Student: The target is a DUF2089 domain-containing protein from Lactobacillales, possibly just one domain of it: MDWFVNLEREDQEFVKQLVIASGSLKQLAKIYQVSYPTVRMRLNTIIQKINFIEDNGANTFETKVMKLVIDEKLSLEVAKQIITDFREEQHE

The starting nanobody, numbered sequentially like the target, is: QVQLQESGGGLVQPGGSLRLSCAASGSLSSLLSVGWYRQPPGKQREWVATIESVGNTKYADSVKGRFAISRDNAKNTVYLQMNDLKPEDTAVYYCNAKLFTGDSWGQGTQVTVSS

Co-folded model of the target and the binder:
């Protein structure tokens, strides 16, 4: 599975721009005229998405549920319960 | 591509208040920042306020203490609370979203501060 293809276009552009900036989050923040914490938070979010995609073998349902948590639309506790219930139904 | 829709503009007397809304078609968490700009009659567009995805805010000197930018991530909406409005605040107000893929702009909402 190609983790890059499973990222949204905005995240794909981040990865490209970080490479162009030679891995410098400080330089990337300067180019986009935002604070370093803003760019750092985006990187951390993308890392979480990549790890989740690779841990779950590209299961798009669970990835979409966790995206709602990352987007602050769903609590982590509720998301974990949803994913647990989903996995249990698939094994029955 | 995020789409932005401003609302809440209107006619208000000096000293009055208005709250502008900017509704985004996608998650605010996917944006780097959302800002408000304004274009007074016959003048160039100028920056007003910005909220970054991490929650920090910045204001132009001309509006500090009178304007407050905020957001509601569940509604994908950014607000500009404008208090103690003055005639010089009269302008078309535009919402801007900054992304790695490029900026997006709303169509604007008119604010008129007049007796």
């Amino acid at each position: 599975m190609d983790w890059f293809v499973n990222l949204e276009r905005e995240d794909q552009e981040f990865v490209k721009q970080l490479v162009i900036a030679s891995g410098s989050l400080k330089q990337l923040a300067k180019i986009y005229q935002v604070s370093y914490p803003t760019v750092r938070m985006r990187l951390n979010t993308i890392i979480q998405k990549i790890n989740f995609i690779e841990d779950n073998g590209a299961n798009t349902f669970e990835t979409k549920v966790m995206k709602l948590v990352i987007d602050e639309k769903l609590s982590l506790e509720v998301a974990k319960q949803i994913i647990t219930d989903f996995r249990e139904e698939q094994h029955e | 591509q995020v789409q932005l829709q401003e609302s809440g503009g209107g006619l208000v007397q000096p000293g009055g208040s208005l709250r502008l809304s900017c509704a985004a078609s996608g998650s605010l968490s996917s944006l780097l920042s959302v800002g408000w700009y304004r274009q007074p009659p016959g003048k160039q567009r100028e920056w007003v306020a910005t909220i970054e995805s991490v929650g920090n805010t910045k204001y132009a000197d001309s509006v500090k203490g009178r304007f407050a930018i905020s957001r509601d991530n569940a509604k994908n909406t950014v607000y500009l609370q404008m208090n103690d409005l003055k005639p010089e605040d009269t302008a078309v107000y535009y919402c801007n979203a900054k992304l790695f893929t490029g900026d997006s702009w709303g169509q604007g909402t008119q604010v008129t501060v007049s007796s």

Tutor: All the structures and binding changes here come from computation, with nothing measured in the lab.

Student: The first variant is S29R/S53L. The backbone of S29, in CDR1, hydrogen-bonds to target R42, while S53, in CDR2, only grazes target T38. Is the pair predicted to weaken binding?

Tutor: No, to strengthen it, so this becomes the current lead. R29 forms a salt bridge with target E72, and L53 rests against target T38, M41 and R42. Either the charge pairing or the added nonpolar surface could be responsible.

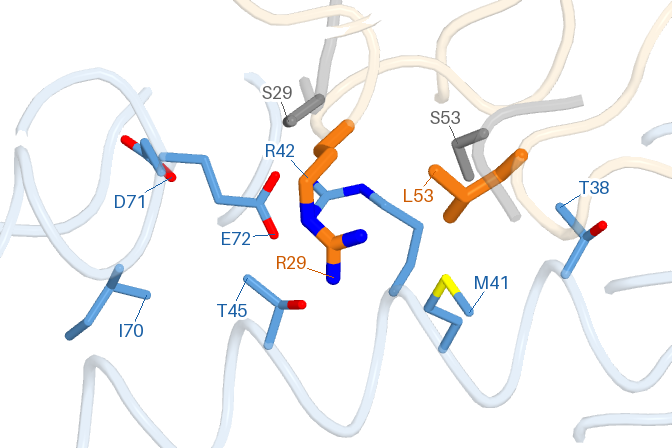
S29R/S53L near target T38, M41, R42 and E72, with old side chains gray, new ones orange and target residues blue. The close-ups each come from a single predicted structure, whose polar contacts are dashed; the discussion ignores those that don't recur across predictions.

Student: Next is R29S/E52T/K98R. R29 pairs with target E72, E52 hydrogen-bonds to target S35 and T38, and K98, in CDR3, lies against target Y32. How would you rate it?

Tutor: Most likely very harmful. No reliable binding pose emerges. Losing both the salt bridge and the glutamate's hydrogen bonds is a plausible cause, though the replacements cannot be separated here.

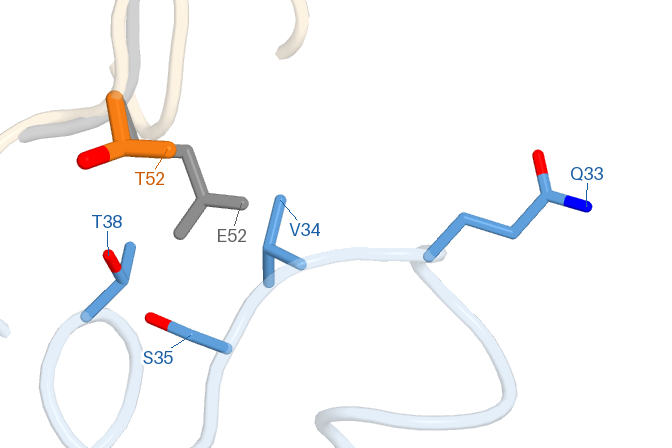
E52T laid onto the earlier pose, beside target V34, S35 and T38.

Student: In S30Q/L32S/F100M, S30 skims target E10 and R42, L32 touches target Y32 and T38, and F100 nestles among target E10, E13, F14, L28, Y32 and R42. How does predicted affinity change?

Tutor: It drops steeply, and the binder cannot be placed with confidence. Swapping leucine for a small polar residue and a ring for a flexible chain may undo the packing around target Y32.

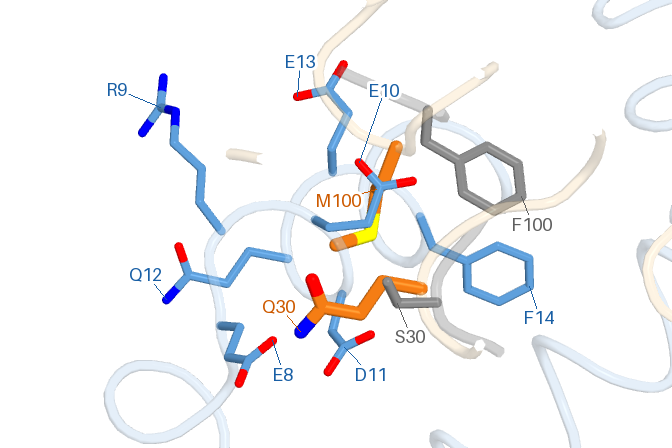
F100M and S30Q laid onto the earlier pose, near target E10, E13 and F14.

Student: Does S27R/L53I make a weaker binder? S27 brushes target D71 and K73, and L53 covers target T38, M41 and R42.

Tutor: Yes, a much weaker one in the predictions. R27 makes a salt bridge with target E8, but I53 loses target R42. Binder S30 and L32 gain contacts, while F100 stops packing against target E10 and T101 leaves target R9. The new charge pair may come at the expense of CDR3's fit.

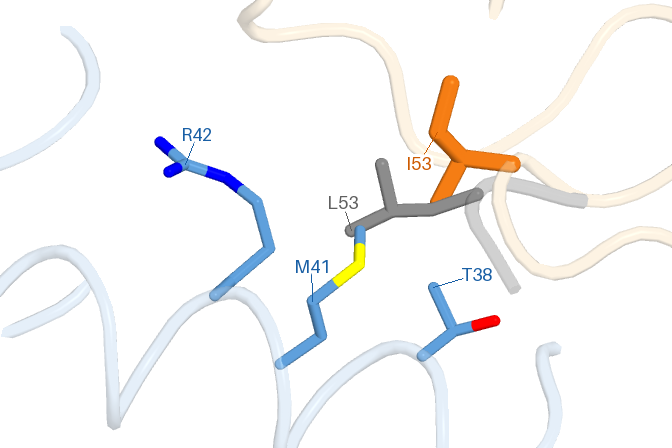
L53I beside target T38, M41 and R42.

Student: How do you rate K98R alone, where the lysine leans on target Y32?

Tutor: Neutral, most likely, so the lysine stays. Arginine keeps that contact and adds hydrogen bonds to the backbone of target Y32 and to target Q33. These may do little better than the bonds to water they replace.

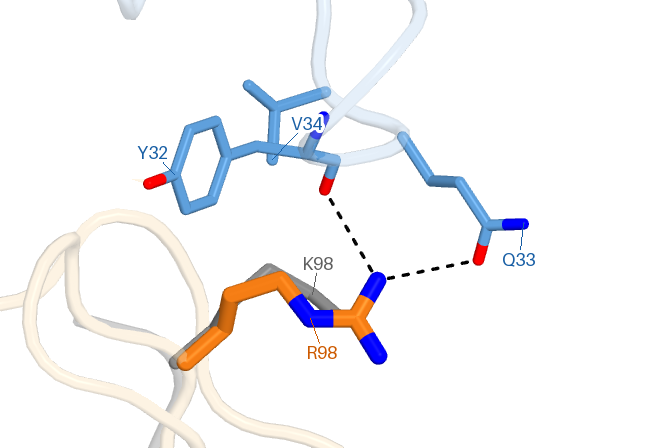
K98R beside target Y32, Q33 and V34.

Student: What does R29L do to affinity? The arginine is paired with target E72.

Tutor: It probably lowers it sharply, and no dependable pose remains. Leucine offers bulk without charge, so this single replacement suggests that the salt bridge matters.

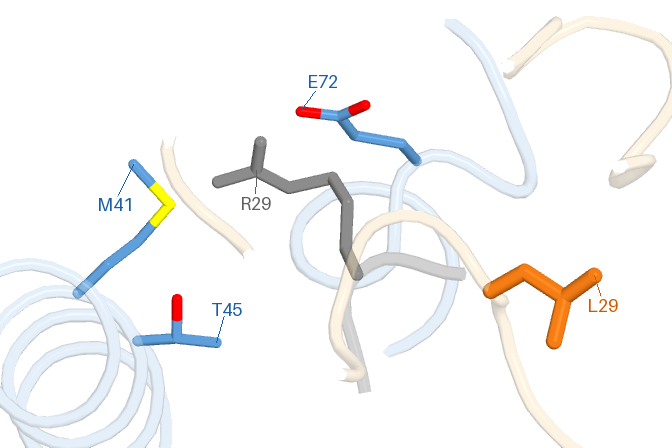
R29L laid onto the earlier pose, near target M41, T45 and E72.

Student: K98W/L99R changes the CDR3 residues touching target Y32 and E10, respectively. Is binding weaker?

Tutor: Yes, it is predicted to be far weaker, with no trustworthy pose. Arginine near a glutamate looks attractive, but it may not fit, or the rigid tryptophan may crowd target Y32.

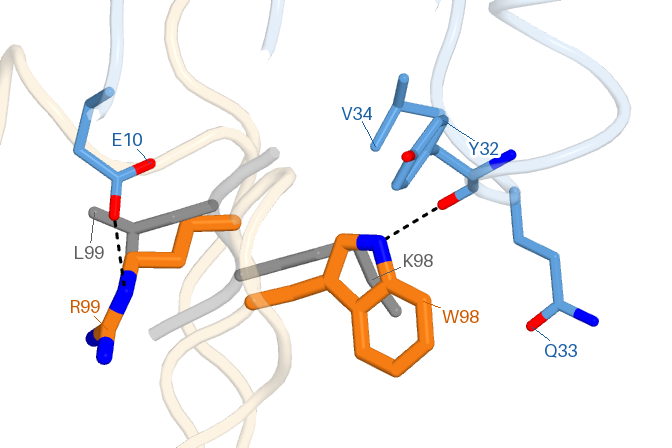
K98W/L99R near target E10, Y32 and Q33.

Student: Rate E52N/L53Y/T101A. E52 bonds to target S35 and T38, and L53 lies on target T38, M41 and R42. T101 hydrogen-bonds to target E10 and touches target R9 and E13.

Tutor: Very harmful, most likely, and the pose is again uncertain. Asparagine is shorter than glutamate, alanine lacks threonine's hydroxyl, and tyrosine needs more room than leucine. Any of these could contribute.

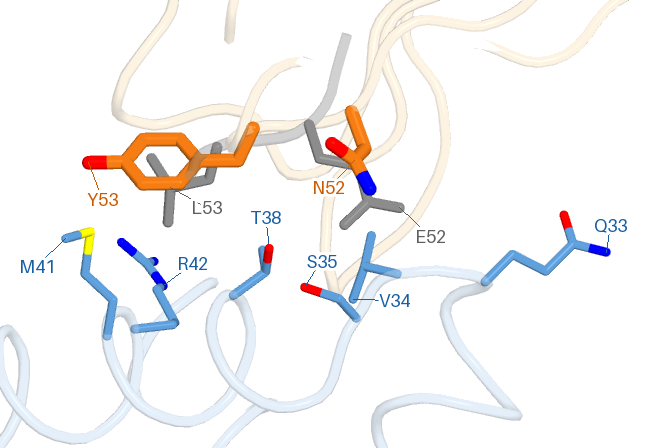
L53Y and E52N near target S35, T38, M41 and R42.

Student: How does S27I/L53M affect affinity? S27 is just within reach of target D71 and K73, and L53 still spans target T38, M41 and R42.

Tutor: It probably lowers it. I27 settles against target K73, and M53 keeps only target M41. The lost packing might matter, as might putting a greasy side chain beside charged ones.

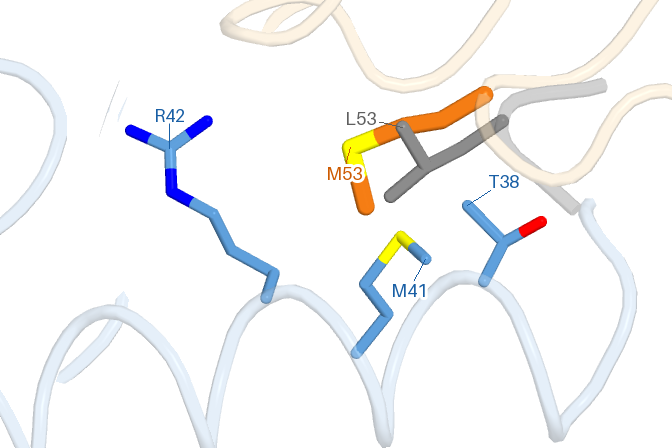
L53M beside target T38, M41 and R42.

Student: Does F100P weaken binding? The phenylalanine touches target E10, E13, F14, L28, Y32 and R42, and its backbone bonds to target E10 and Y32.

Tutor: No, predicted binding is stronger, making this the current lead. Proline still meets target E10, E13 and F14 and keeps the backbone bond to target Y32. Binder L32 gains target R42, while L53 loses target T38 and T101 loses target R9. The contacts don't explain the gain, but proline may hold CDR3 in a suitable shape.

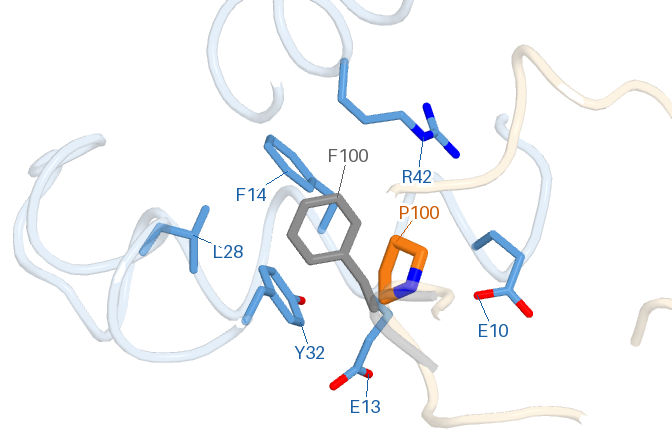
F100P among target E10, E13, F14, L28, Y32 and R42.

Student: What is your rating of L32F/L53A/L99D? L32 now touches target Y32, T38 and R42, L53 touches target M41 and R42, and L99 touches target E10.

Tutor: Most likely neutral, and the current lead stands. F32 also reaches target F14, P100 gains target R42, and A53 keeps only target M41. D99 puts a negative charge near target E10, and T101 loses its hydrogen bonds to that glutamate. Better packing may be offsetting the repulsion.

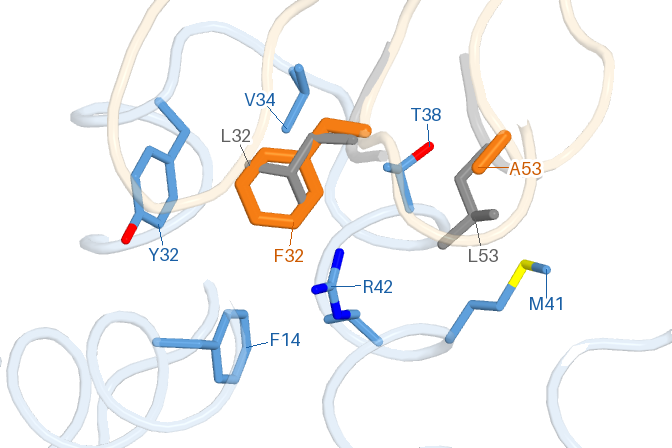
L32F and L53A near target F14, Y32, T38, M41 and R42.

Student: In S27Y/V54P/L99Y, S27 hardly reaches target D71, V54 sits on target P37 and M41, and L99 rests on target E10. What happens to affinity?

Tutor: It probably falls. Y27 finds no stable partner, Y99 keeps target E10, and P54 adds target T38. Binder R29 gains a backbone bond to target R42, and K98 reaches target V34. These contacts leave the decline unexplained.

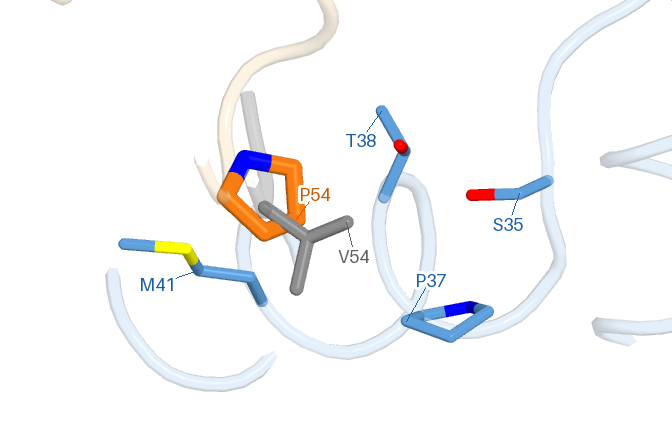
V54P beside target S35, P37, T38 and M41.

Student: Is L32Q/L99V a weaker binder? L32 lies against target Y32, T38 and R42, and L99 against target E10.

Tutor: Yes, far weaker by prediction, with no convincing pose. Like the earlier serine, glutamine makes binder position 32 polar, which may suit the target's tyrosine ring poorly. Neither appears alone, so the shorter V99 could also be at fault.

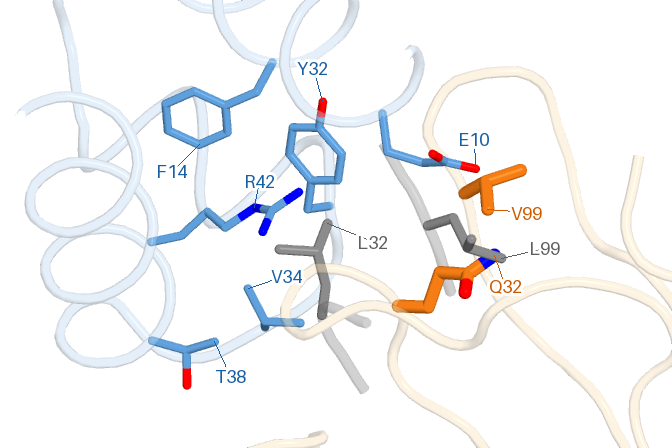
L32Q/L99V near target E10, F14, Y32, T38 and R42.

Student: Rate S27Y/P100V. S27 grazes target D71, while P100 touches target E10, E13 and F14 and bonds through its backbone to target Y32.

Tutor: Harmful, most likely. Y27 meets target K73. V100 packs against target E13, F14, Q17 and Y32 and forms a backbone bond to target E10, while T101 loses its own. Giving up proline's rigidity may cost something, though S27Y also appears in another unfavorable variant.

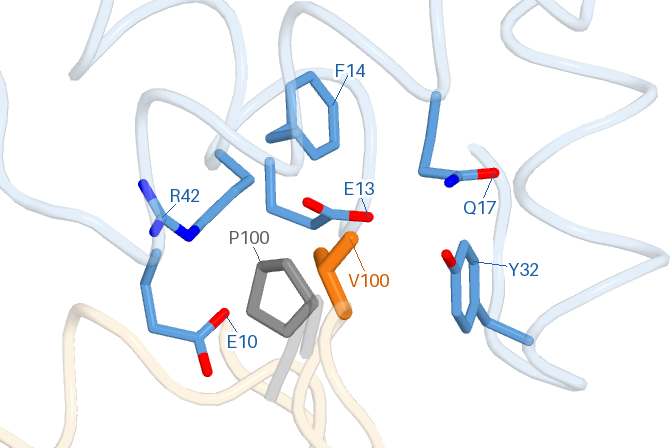
P100V among target E10, E13, F14, Q17 and Y32.

Student: How does L53V/V54I/K58R, all in CDR2, change affinity? L53 touches target M41 and R42, V54 touches target P37 and M41, and K58 has no lasting contact.

Tutor: It probably raises it, and this becomes the current lead. V53 keeps only target M41, the larger I54 adds target T38, and R58 hydrogen-bonds to the backbone of target Q33. Fuller packing and arginine's longer reach are both plausible reasons.

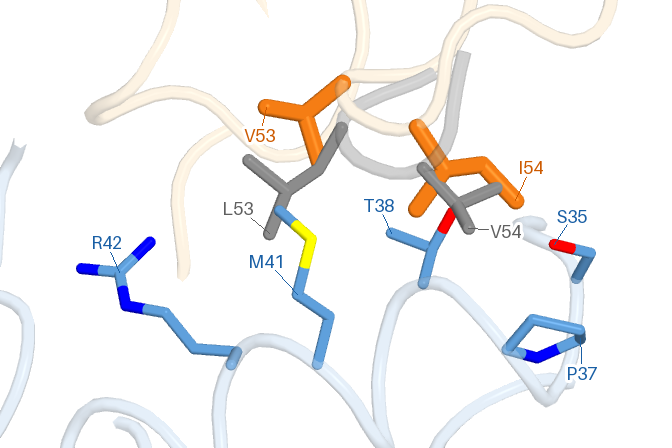
V54I and L53V beside target P37, T38, M41 and R42.

Student: Does S27T/S33N/I54P weaken binding? Binder S27 and S33 lightly touch target K73 and V34, respectively, and I54 covers target P37, T38 and M41.

Tutor: Yes, greatly in the predictions, and the pose shifts. T27 bonds to target E8 and N33 to the backbone of target Q33, but P54 loses steady contact. Binder K98 leaves target Y32, L99 leaves target E10, and S30 trades its backbone bond to target R42 for a different hydrogen bond. The new contacts apparently cannot make up for the displaced packing.

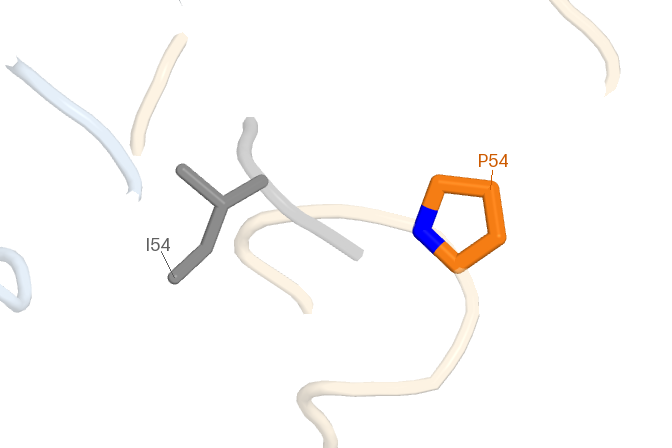
I54P with the old binder laid onto the new pose, where no target residue is close enough to be drawn.

Student: How would you rate K98A, at the lysine lying against target Y32?

Tutor: Most likely very harmful. Alanine makes no steady contact with the target. Since arginine is tolerated, this position seems to need a long, flexible side chain that reaches the ring, and positive charge may help too.

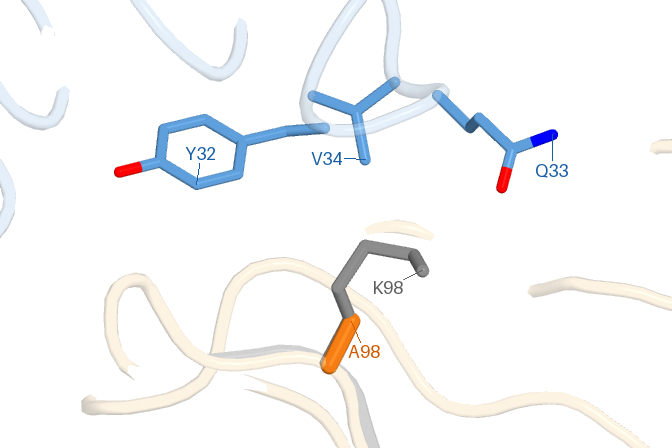
K98A near target Y32, Q33 and V34.

Student: What does R29S/P100F do to affinity? R29 pairs with target E72, and P100 touches target E10, E13, F14 and R42.

Tutor: It probably lowers it a great deal. S29 has no stable contact. F100 keeps those neighbors and regains its backbone bond to target E10, but binder L32 loses target T38. The drop fits the earlier single replacements, which favor arginine at 29 and proline at 100.

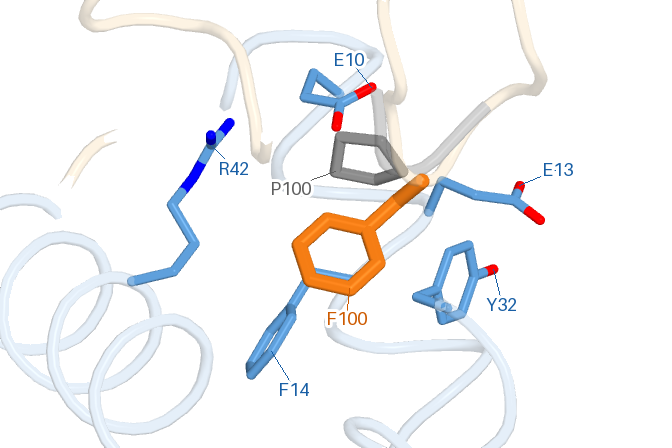
P100F among target E10, E13, F14, Y32 and R42.

Student: Which design is best overall?

Tutor: The one carrying S29R/S53V/V54I/K58R/F100P, which has a confidently modelled interface and is predicted to bind far better than the start: QVQLQESGGGLVQPGGSLRLSCAASGSLRSLLSVGWYRQPPGKQREWVATIEVIGNTRYADSVKGRFAISRDNAKNTVYLQMNDLKPEDTAVYYCNAKLPTGDSWGQGTQVTVSS

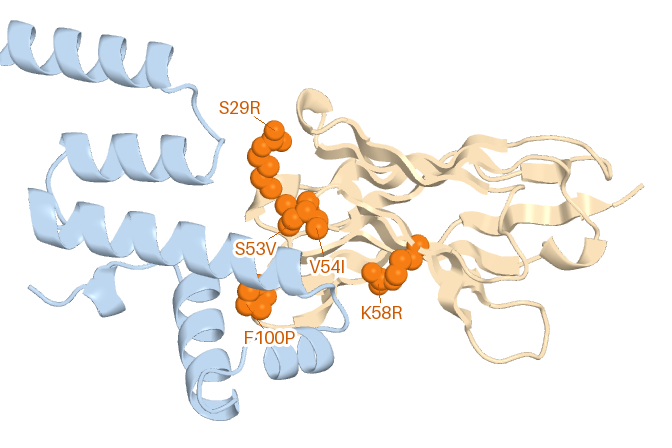
The final complex, with the target pale blue, the binder pale orange and side chains that differ from the start as orange spheres.

Student: What does this target want from a binder?

Tutor: The predictions favor arginine at binder position 29 to pair with target E72, a long basic side chain at 98 against target Y32, and proline at 100 beside target E10, E13 and F14. Single replacements support each of these.

The remaining evidence comes from combined replacements. It favors leucine or phenylalanine at binder position 32 against target Y32 and T38, and keeping E52's hydrogen bonds to target S35 and T38 and T101's to target E10. The best design also has compact nonpolar residues at 53 and 54 by target M41, with R58 reaching the backbone of target Q33.

The predictions argue against removing the charge at 29 or cutting 98 back to alanine and, less certainly, against a polar residue at 32 or proline at 54. No variant that changes S27 improves predicted binding, even with a new salt bridge or hydrogen bond, so added contacts seem useful only when the central packing holds.